Reshaping a nanobody against an archaeal antitoxin

The surface this nanobody covered belonged to an archaeal Xre/MbcA/ParS-like antitoxin, a protein with a toxin-binding domain. It was mostly helical: a stretch of leucines and phenylalanines edged by charged residues, beside a patch of tyrosines and polar side chains. All structures and outcomes described here came from prediction, and none was measured.

Target sequence: MYIDDLLKQDKFKELDTFLSEEMHKYAGNDLVKQMLKIWESEASARNWFYSKIIALGNKRPYDFCKEGKIKEVSNLLGRIEHGVYS

Starting nanobody: QVQLQESGGGLVQPGGSLRLSCAASGRTDSILIMSWFRQAPGKEREFVAVALLIFGKAFYADSVQGRFTVSRDDAKNTVYLQMNSLKPEDTAVYYCAILRNAEFTEDNMYWGQGTQVTVSS

The predicted pose of the binder on its target:
């Protein structure tokens, strides 16, 4: 069994689903739509949402959203979308 | 980069217990997921357990459910695999692995060198 095949088994699908549900729960619908517009996939949005970001003081977008600071994450995405980082 | 070192393997009798350690060093501040795999001689590597570090949540292969438990020490960047009620079928080289982001692909995995666990009379 190759590693890619193993990672696609039902146990990792449960993990994948869990991470997406937590993201949607704490980010809310509007931020998720914004993330999907920029990252173009659920997987890429999850990757960004759970990554430590220098612009957020090396905290995750997840951490900010748990603290109710969703607007700060949305503002960062707006800066990314308008080419500050491209 | 991240470097992984497993330890705690050894020889144990059926019904016994072992605790494996997986210590991470290097750029460990972005580690989301740590997992355990095992490979017996002549067999393909198989999934054992996965831990979501920021959630304190773990998922297990059916063959080890209820016998194995993952725990962690964030201060040491170390994850443990507590293996109880060991059976001869658990004999394998145990590997820990890290997924650095939530995209579950081989390119995002880093592997340790493995530790031997032998369950025999």
């Amino acid at each position: 069994m190759y590693i890619d095949d193993l990672l696609k088994q039902d146990k990792f699908k449960e993990l994948d689903t869990f991470l997406s549900e937590e993201m949607h729960k704490y980010a809310g619908n509007d931020l998720v739509k914004q993330m999907l517009k920029i990252w173009e996939s659920e997987a890429s949005a999850r990757n960004w949402f759970y990554s430590k970001i220098i612009a957020l003081g090396n905290k995750r977008p997840y951490d900010f959203c748990k603290e109710g600071k969703i607007k700060e994450v949305s503002n960062l995405l707006g800066r990314i979308e308008h080419g500050v980082y491209s | 980069q991240v470097q992984l070192q497993e330890s705690g393997g050894g020889l144990v009798q059926p019904g016994g217990s072992l605790r494996l350690s997986c210590a991470a060093s290097g750029r460990t501040d972005s580690i989301l997921i740590m997992s355990w795999f095992r490979q017996a001689p002549g067999k393909e590597r198989e999934f054992v357990a996965v831990a979501l570090l920021i959630f304190g949540k773990a998922f297990y292969a059916d063959s080890v459910q209820g016998r194995f438990t993952v725990s962690r020490d964030d201060a040491k960047n170390t994850v443990y695999l507590q293996m109880n009620s060991l059976k001869p079928e658990d004999t394998a080289v145990y590997y820990c692995a890290i997924l650095r982001n939530a995209e579950f692909t081989e390119d995002n995995m880093y592997w340790g060198q493995g530790t031997q666990v032998t369950v025999s009379s």

Residues are numbered sequentially along each chain, without an antibody scheme. Initially, the binder's CDR2 covered target L15, F18, L19, Y50 and Y62, its framework met F12, and its CDR3 reached from I3 to N47. Each step was compared with the baseline, the best design up to that point.

The first step combined I54V, F55Y and F104L and was disfavored by the calculation. Binder I54 had rested on target Y50, R60 and Y62, F55 on a patch spanning F18 to Y62, and F104 on L15 and D16. The variant could not be placed reliably, and no single substitution could be blamed.

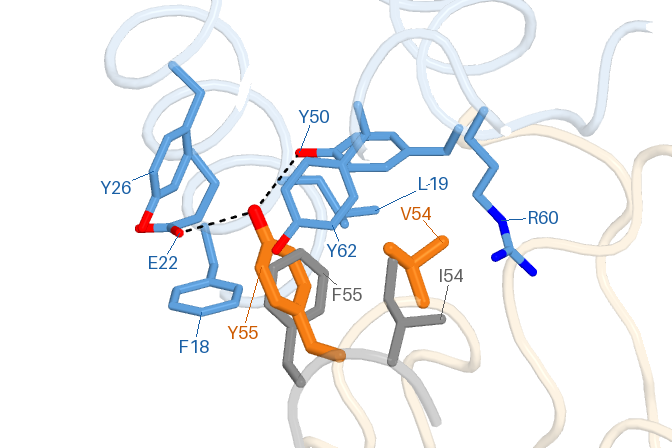
F55Y and I54V near target F18, Y50, R60 and Y62, with old side chains gray, new ones orange and target residues blue. Here and below, any dashes link polar atoms that lie close in one sampled model; the text goes by what most predictions agree on, which may be fewer bonds.

L52S was favored by the calculation and entered the baseline. Leucine had pressed against target L15, F18 and L19, whereas serine only grazed L15 and L19. Elsewhere, binder I33 gained target L19, F47 gained Q9 and M109 gained I3, although F104 lost L15. The smaller residue may have let its neighbors settle closer.

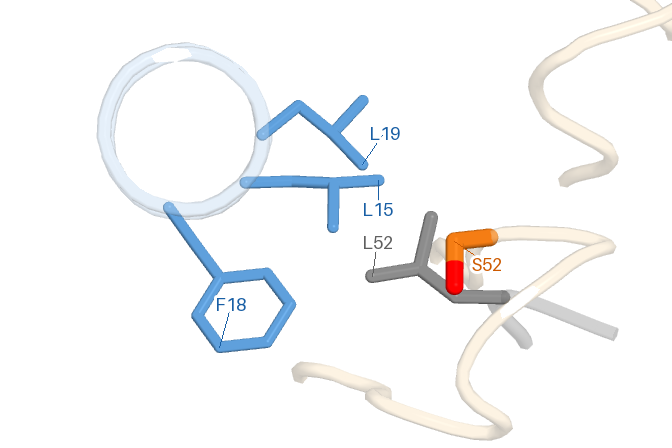
L52S beside target L15, F18 and L19.

S52Y, I54V and M109V together gave a large predicted loss. Binder S52 had sat near target L15 and L19, I54 against Y50, R60 and Y62, and M109 against I3 and L7. No dependable arrangement emerged, so crowding by the tyrosine remained only one possibility.

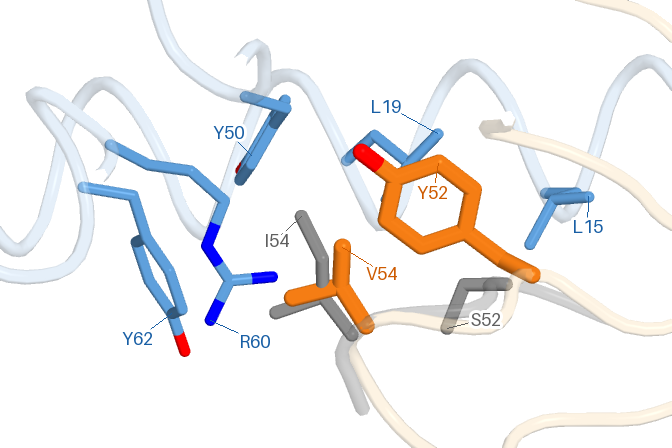
I54V and S52Y with target L15, L19, Y50, R60 and Y62.

F55Y alone was inferior by the score. This CDR2 phenylalanine had nestled among target F18, L19, E22, Y50 and Y62. A hydroxyl may be hard to accommodate in that largely nonpolar site, but the modelled complex was too uncertain to confirm this.

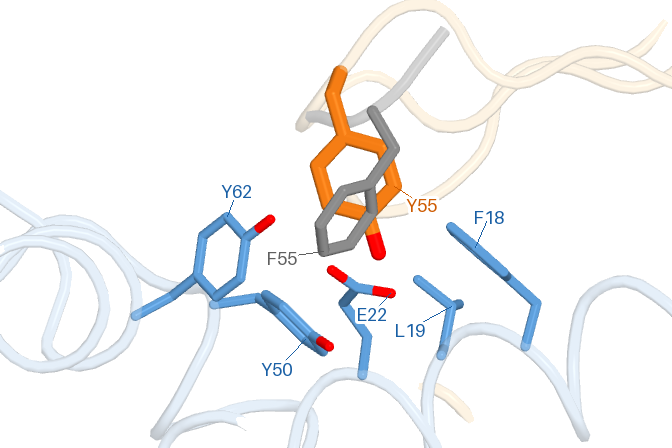
F55Y among target F18, L19, E22, Y50 and Y62.

K57R, also in CDR2, was predicted to be damaging. Lysine and arginine both lay against target F18 and carry the same charge, so the contacts did not explain the result.

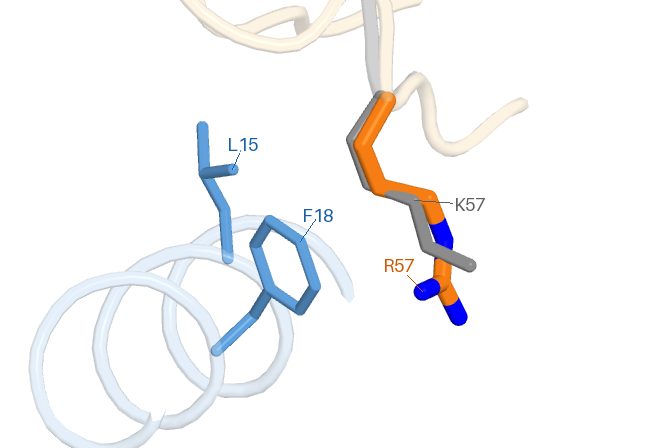
K57R next to target L15 and F18.

F104R in CDR3 brought a predicted gain and was carried forward. Phenylalanine had touched target L7, F12 and D16. Arginine kept L7 and formed a salt bridge with D16, despite approaching the positive target R46. Its long chain and charged tip probably suited this border between nonpolar and acidic surface.

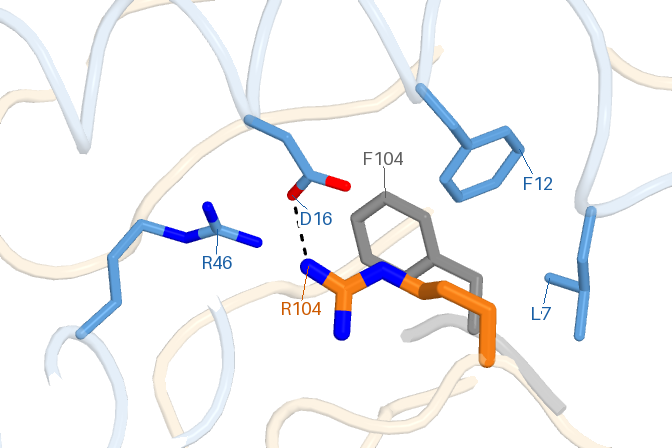
F104R with target L7, F12, D16 and R46.

The calculation strongly disfavored the combination of I54V, F55P and K57R. The original residues had covered target L15, F18, L19 and the patch around Y50 and Y62. With no trustworthy placement for the variant, the loss could not be traced to particular contacts.

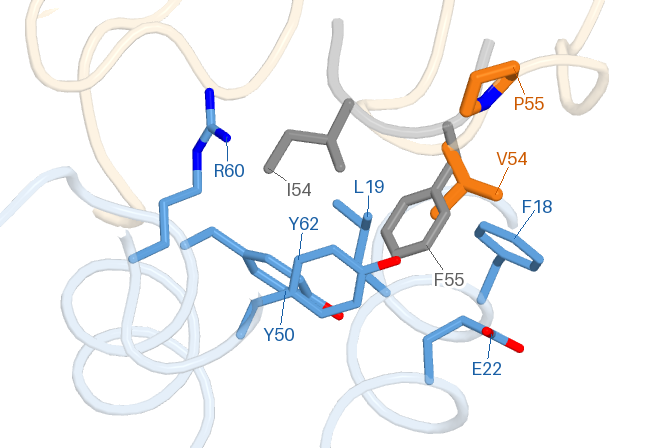
I54V and F55P, laid onto the earlier design's pose, near target F18, Y50, R60 and Y62.

A51W was far inferior by the score. This CDR2 alanine had only brushed target L15, and the variant found no clear binding position. Tryptophan may have been too bulky, since light contact with a target need not mean there is room to grow.

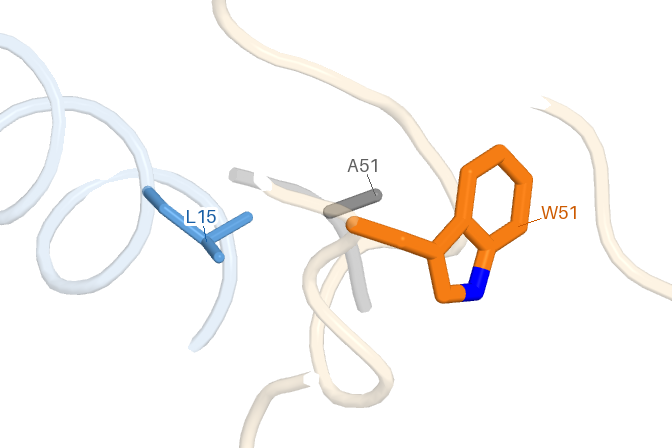
A51W, laid onto the earlier design's pose, beside target L15.

F55P, K57R and D107E together were predicted to be advantageous, and all three joined the baseline. Proline retained target F18, L19, Y50 and Y62 but not E22, arginine kept the lysine's contacts with L15 and F18, and neither residue at binder position 107 steadily touched the target. Binder N101 gained a hydrogen bond to the backbone of target R46. No substitution could be credited alone. The earlier combination had contained I54V instead of D107E, suggesting that valine hurt, glutamate helped, or both.

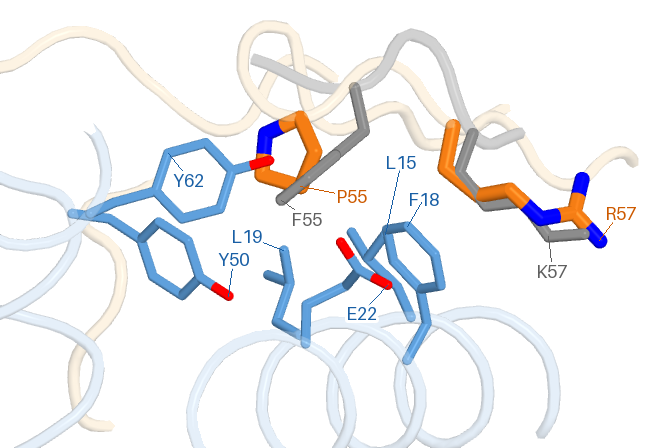
F55P and K57R against target L15, F18, L19, Y50 and Y62.

A step combining V50R, I54F and N101R produced a large predicted loss. Binder V50 had lain on target K11, F12 and L15, I54 on R60 and Y62, and N101 on R46 and N47. The new arginines may have met repulsion from target K11 and R46, but all three substitutions added bulk, and the resulting model was unreliable.

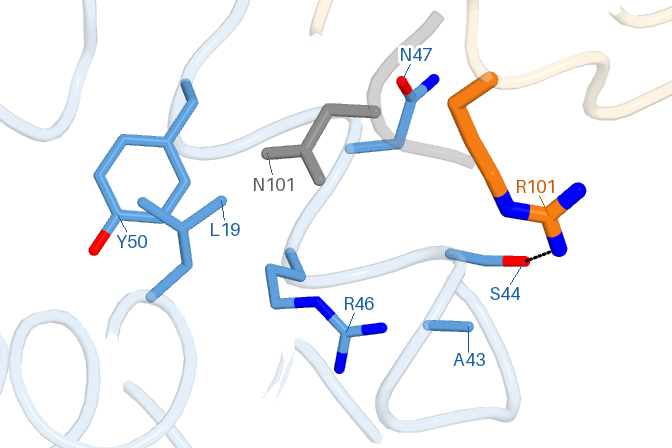
N101R near target A43, S44, R46 and N47.

The reversion R104F was strongly disfavored by the calculation. Phenylalanine still touched target L7 but could not form the salt bridge with D16, supporting the inference that this charge pair mattered.

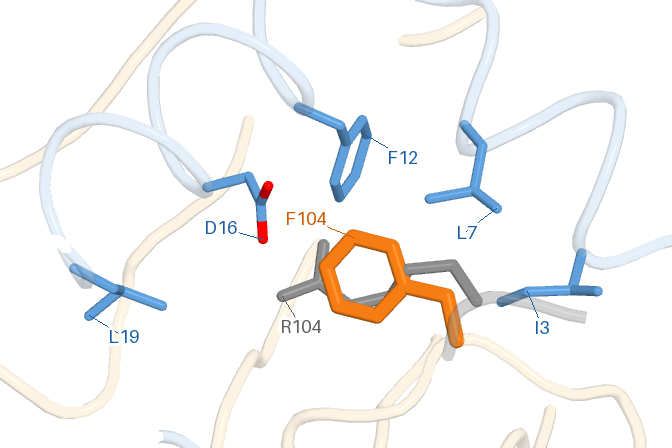
R104F with target L7, F12 and D16.

L32F in CDR1 was superior by the score and became part of the baseline. Leucine had contacted only target Y50, while phenylalanine also reached L19 and N47, and neighboring binder I33 regained L19. The broader ring apparently bridged the two parts of the site, outweighing the loss of binder N101's hydrogen bond.

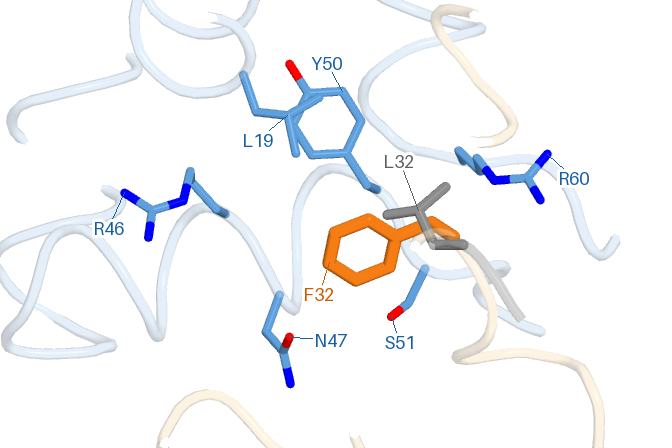
L32F among target L19, N47 and Y50.

R104F, tried on this new baseline, was predicted to be severely damaging. The ring met target F12 in place of L7, and the D16 salt bridge vanished. Binder D29 also lost its backbone hydrogen bond to target K52, suggesting a wider shift.

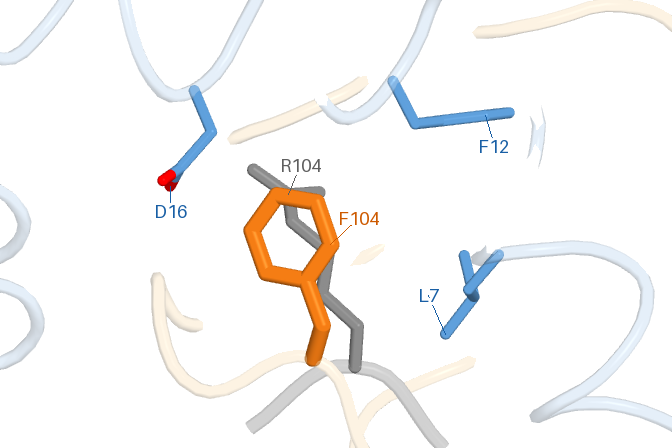
R104F beside target L7, F12 and D16.

F32I resulted in a predicted loss. Isoleucine held target Y50 but gave up L19 and N47. Like leucine, it seemed to lack the ring's reach.

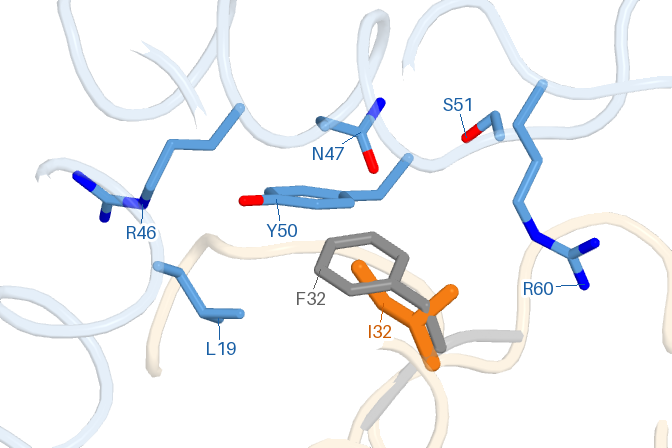
F32I near target L19, N47 and Y50.

With R104L, the design was far inferior by the score. Leucine touched target F12 instead of L7 and D16, and the backbone bond to target K52 disappeared. An aliphatic side chain appeared no better able than an aromatic one to replace the charge.

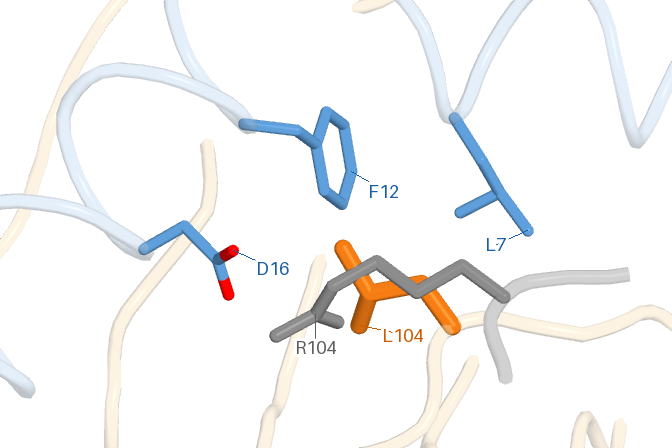
R104L with target L7, F12 and D16.

I54V, A102V and R104F were heavily disfavored by the calculation as a set. Binder V54 kept target Y62 and traded R60 for F18 and E22, V102 added R46 and N47 to A43, and F104 touched L7, F12 and D16 without a salt bridge. Broader contact did not rescue the design. R104F, already damaging alone, could have accounted for the loss.

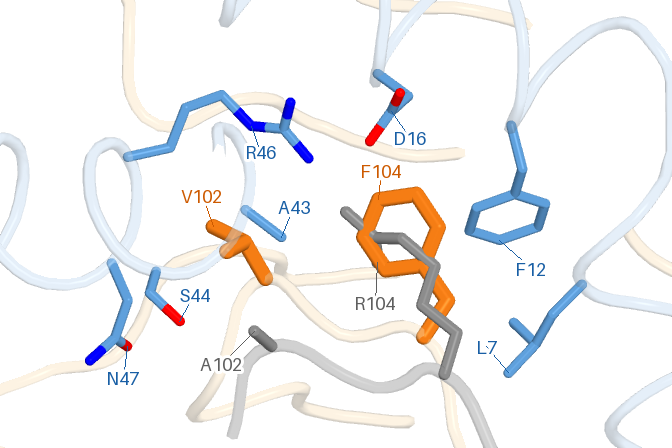
R104F and A102V near target L7, F12, D16, A43, R46 and N47.

D29W in CDR1 was predicted to be tolerated, with no clear gain, so the baseline stood. Tryptophan preserved the hydrogen bond to target K52 and also leaned on that residue. The bond joined two backbones, which probably explains its indifference to the side chain.

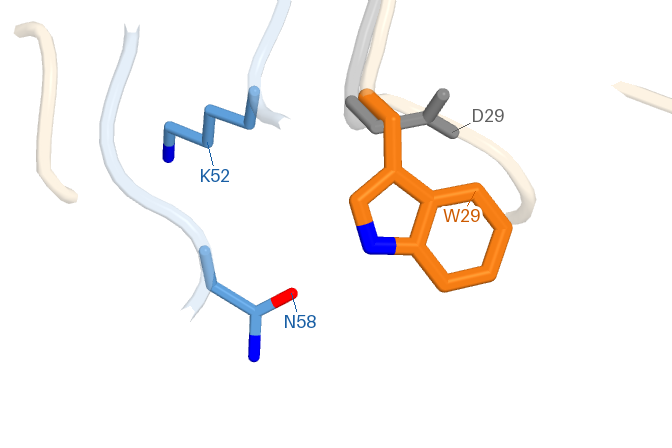
D29W beside target K52 and N58.

F59E in CDR2 was about level by the score and was not adopted. Glutamate kept target K11 and E14, lost L15, and sat close to the like charge of E14. These contacts did not explain why it cost so little.

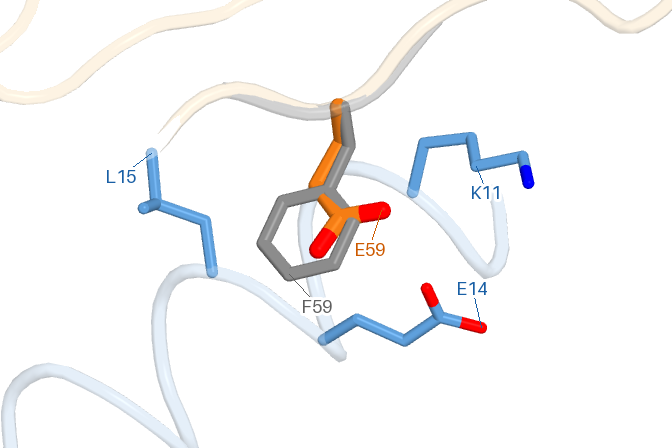
F59E against target K11, E14 and L15.

The best design overall carried L32F, L52S, F55P, K57R, F104R and D107E. It was far superior to the start by the score, and its interface was predicted with moderate confidence.

Final nanobody: QVQLQESGGGLVQPGGSLRLSCAASGRTDSIFIMSWFRQAPGKEREFVAVASLIPGRAFYADSVQGRFTVSRDDAKNTVYLQMNSLKPEDTAVYYCAILRNAERTEENMYWGQGTQVTVSS

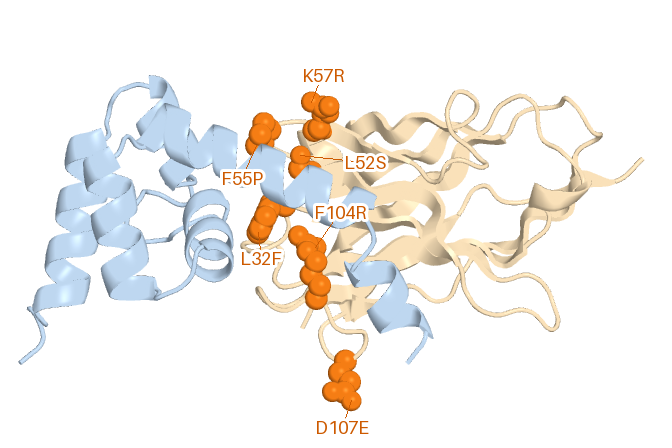
The whole final complex, with the target pale blue, the binder pale orange and side chains that differ from the start as orange spheres.

Against this target, the predictions favored nonpolar coverage with a well-placed charge at its edge. Binder I33, F37, F47 and V50 covered the surface around target F12 and L15, while binder D62 paired with target K11. The clearest preferences were arginine at binder position 104 facing target D16, phenylalanine at 32 spanning target L19, N47 and Y50, and a small residue at 52. Isoleucine at 54 was worth keeping, although it was never changed alone, and P55, R57 and E107 were supported only as a group. Binder positions 29 and 59 each tolerated a very different side chain. The predictions argued against nonpolar replacements at 104, tryptophan at 51, tyrosine at 55 and K57R on its own.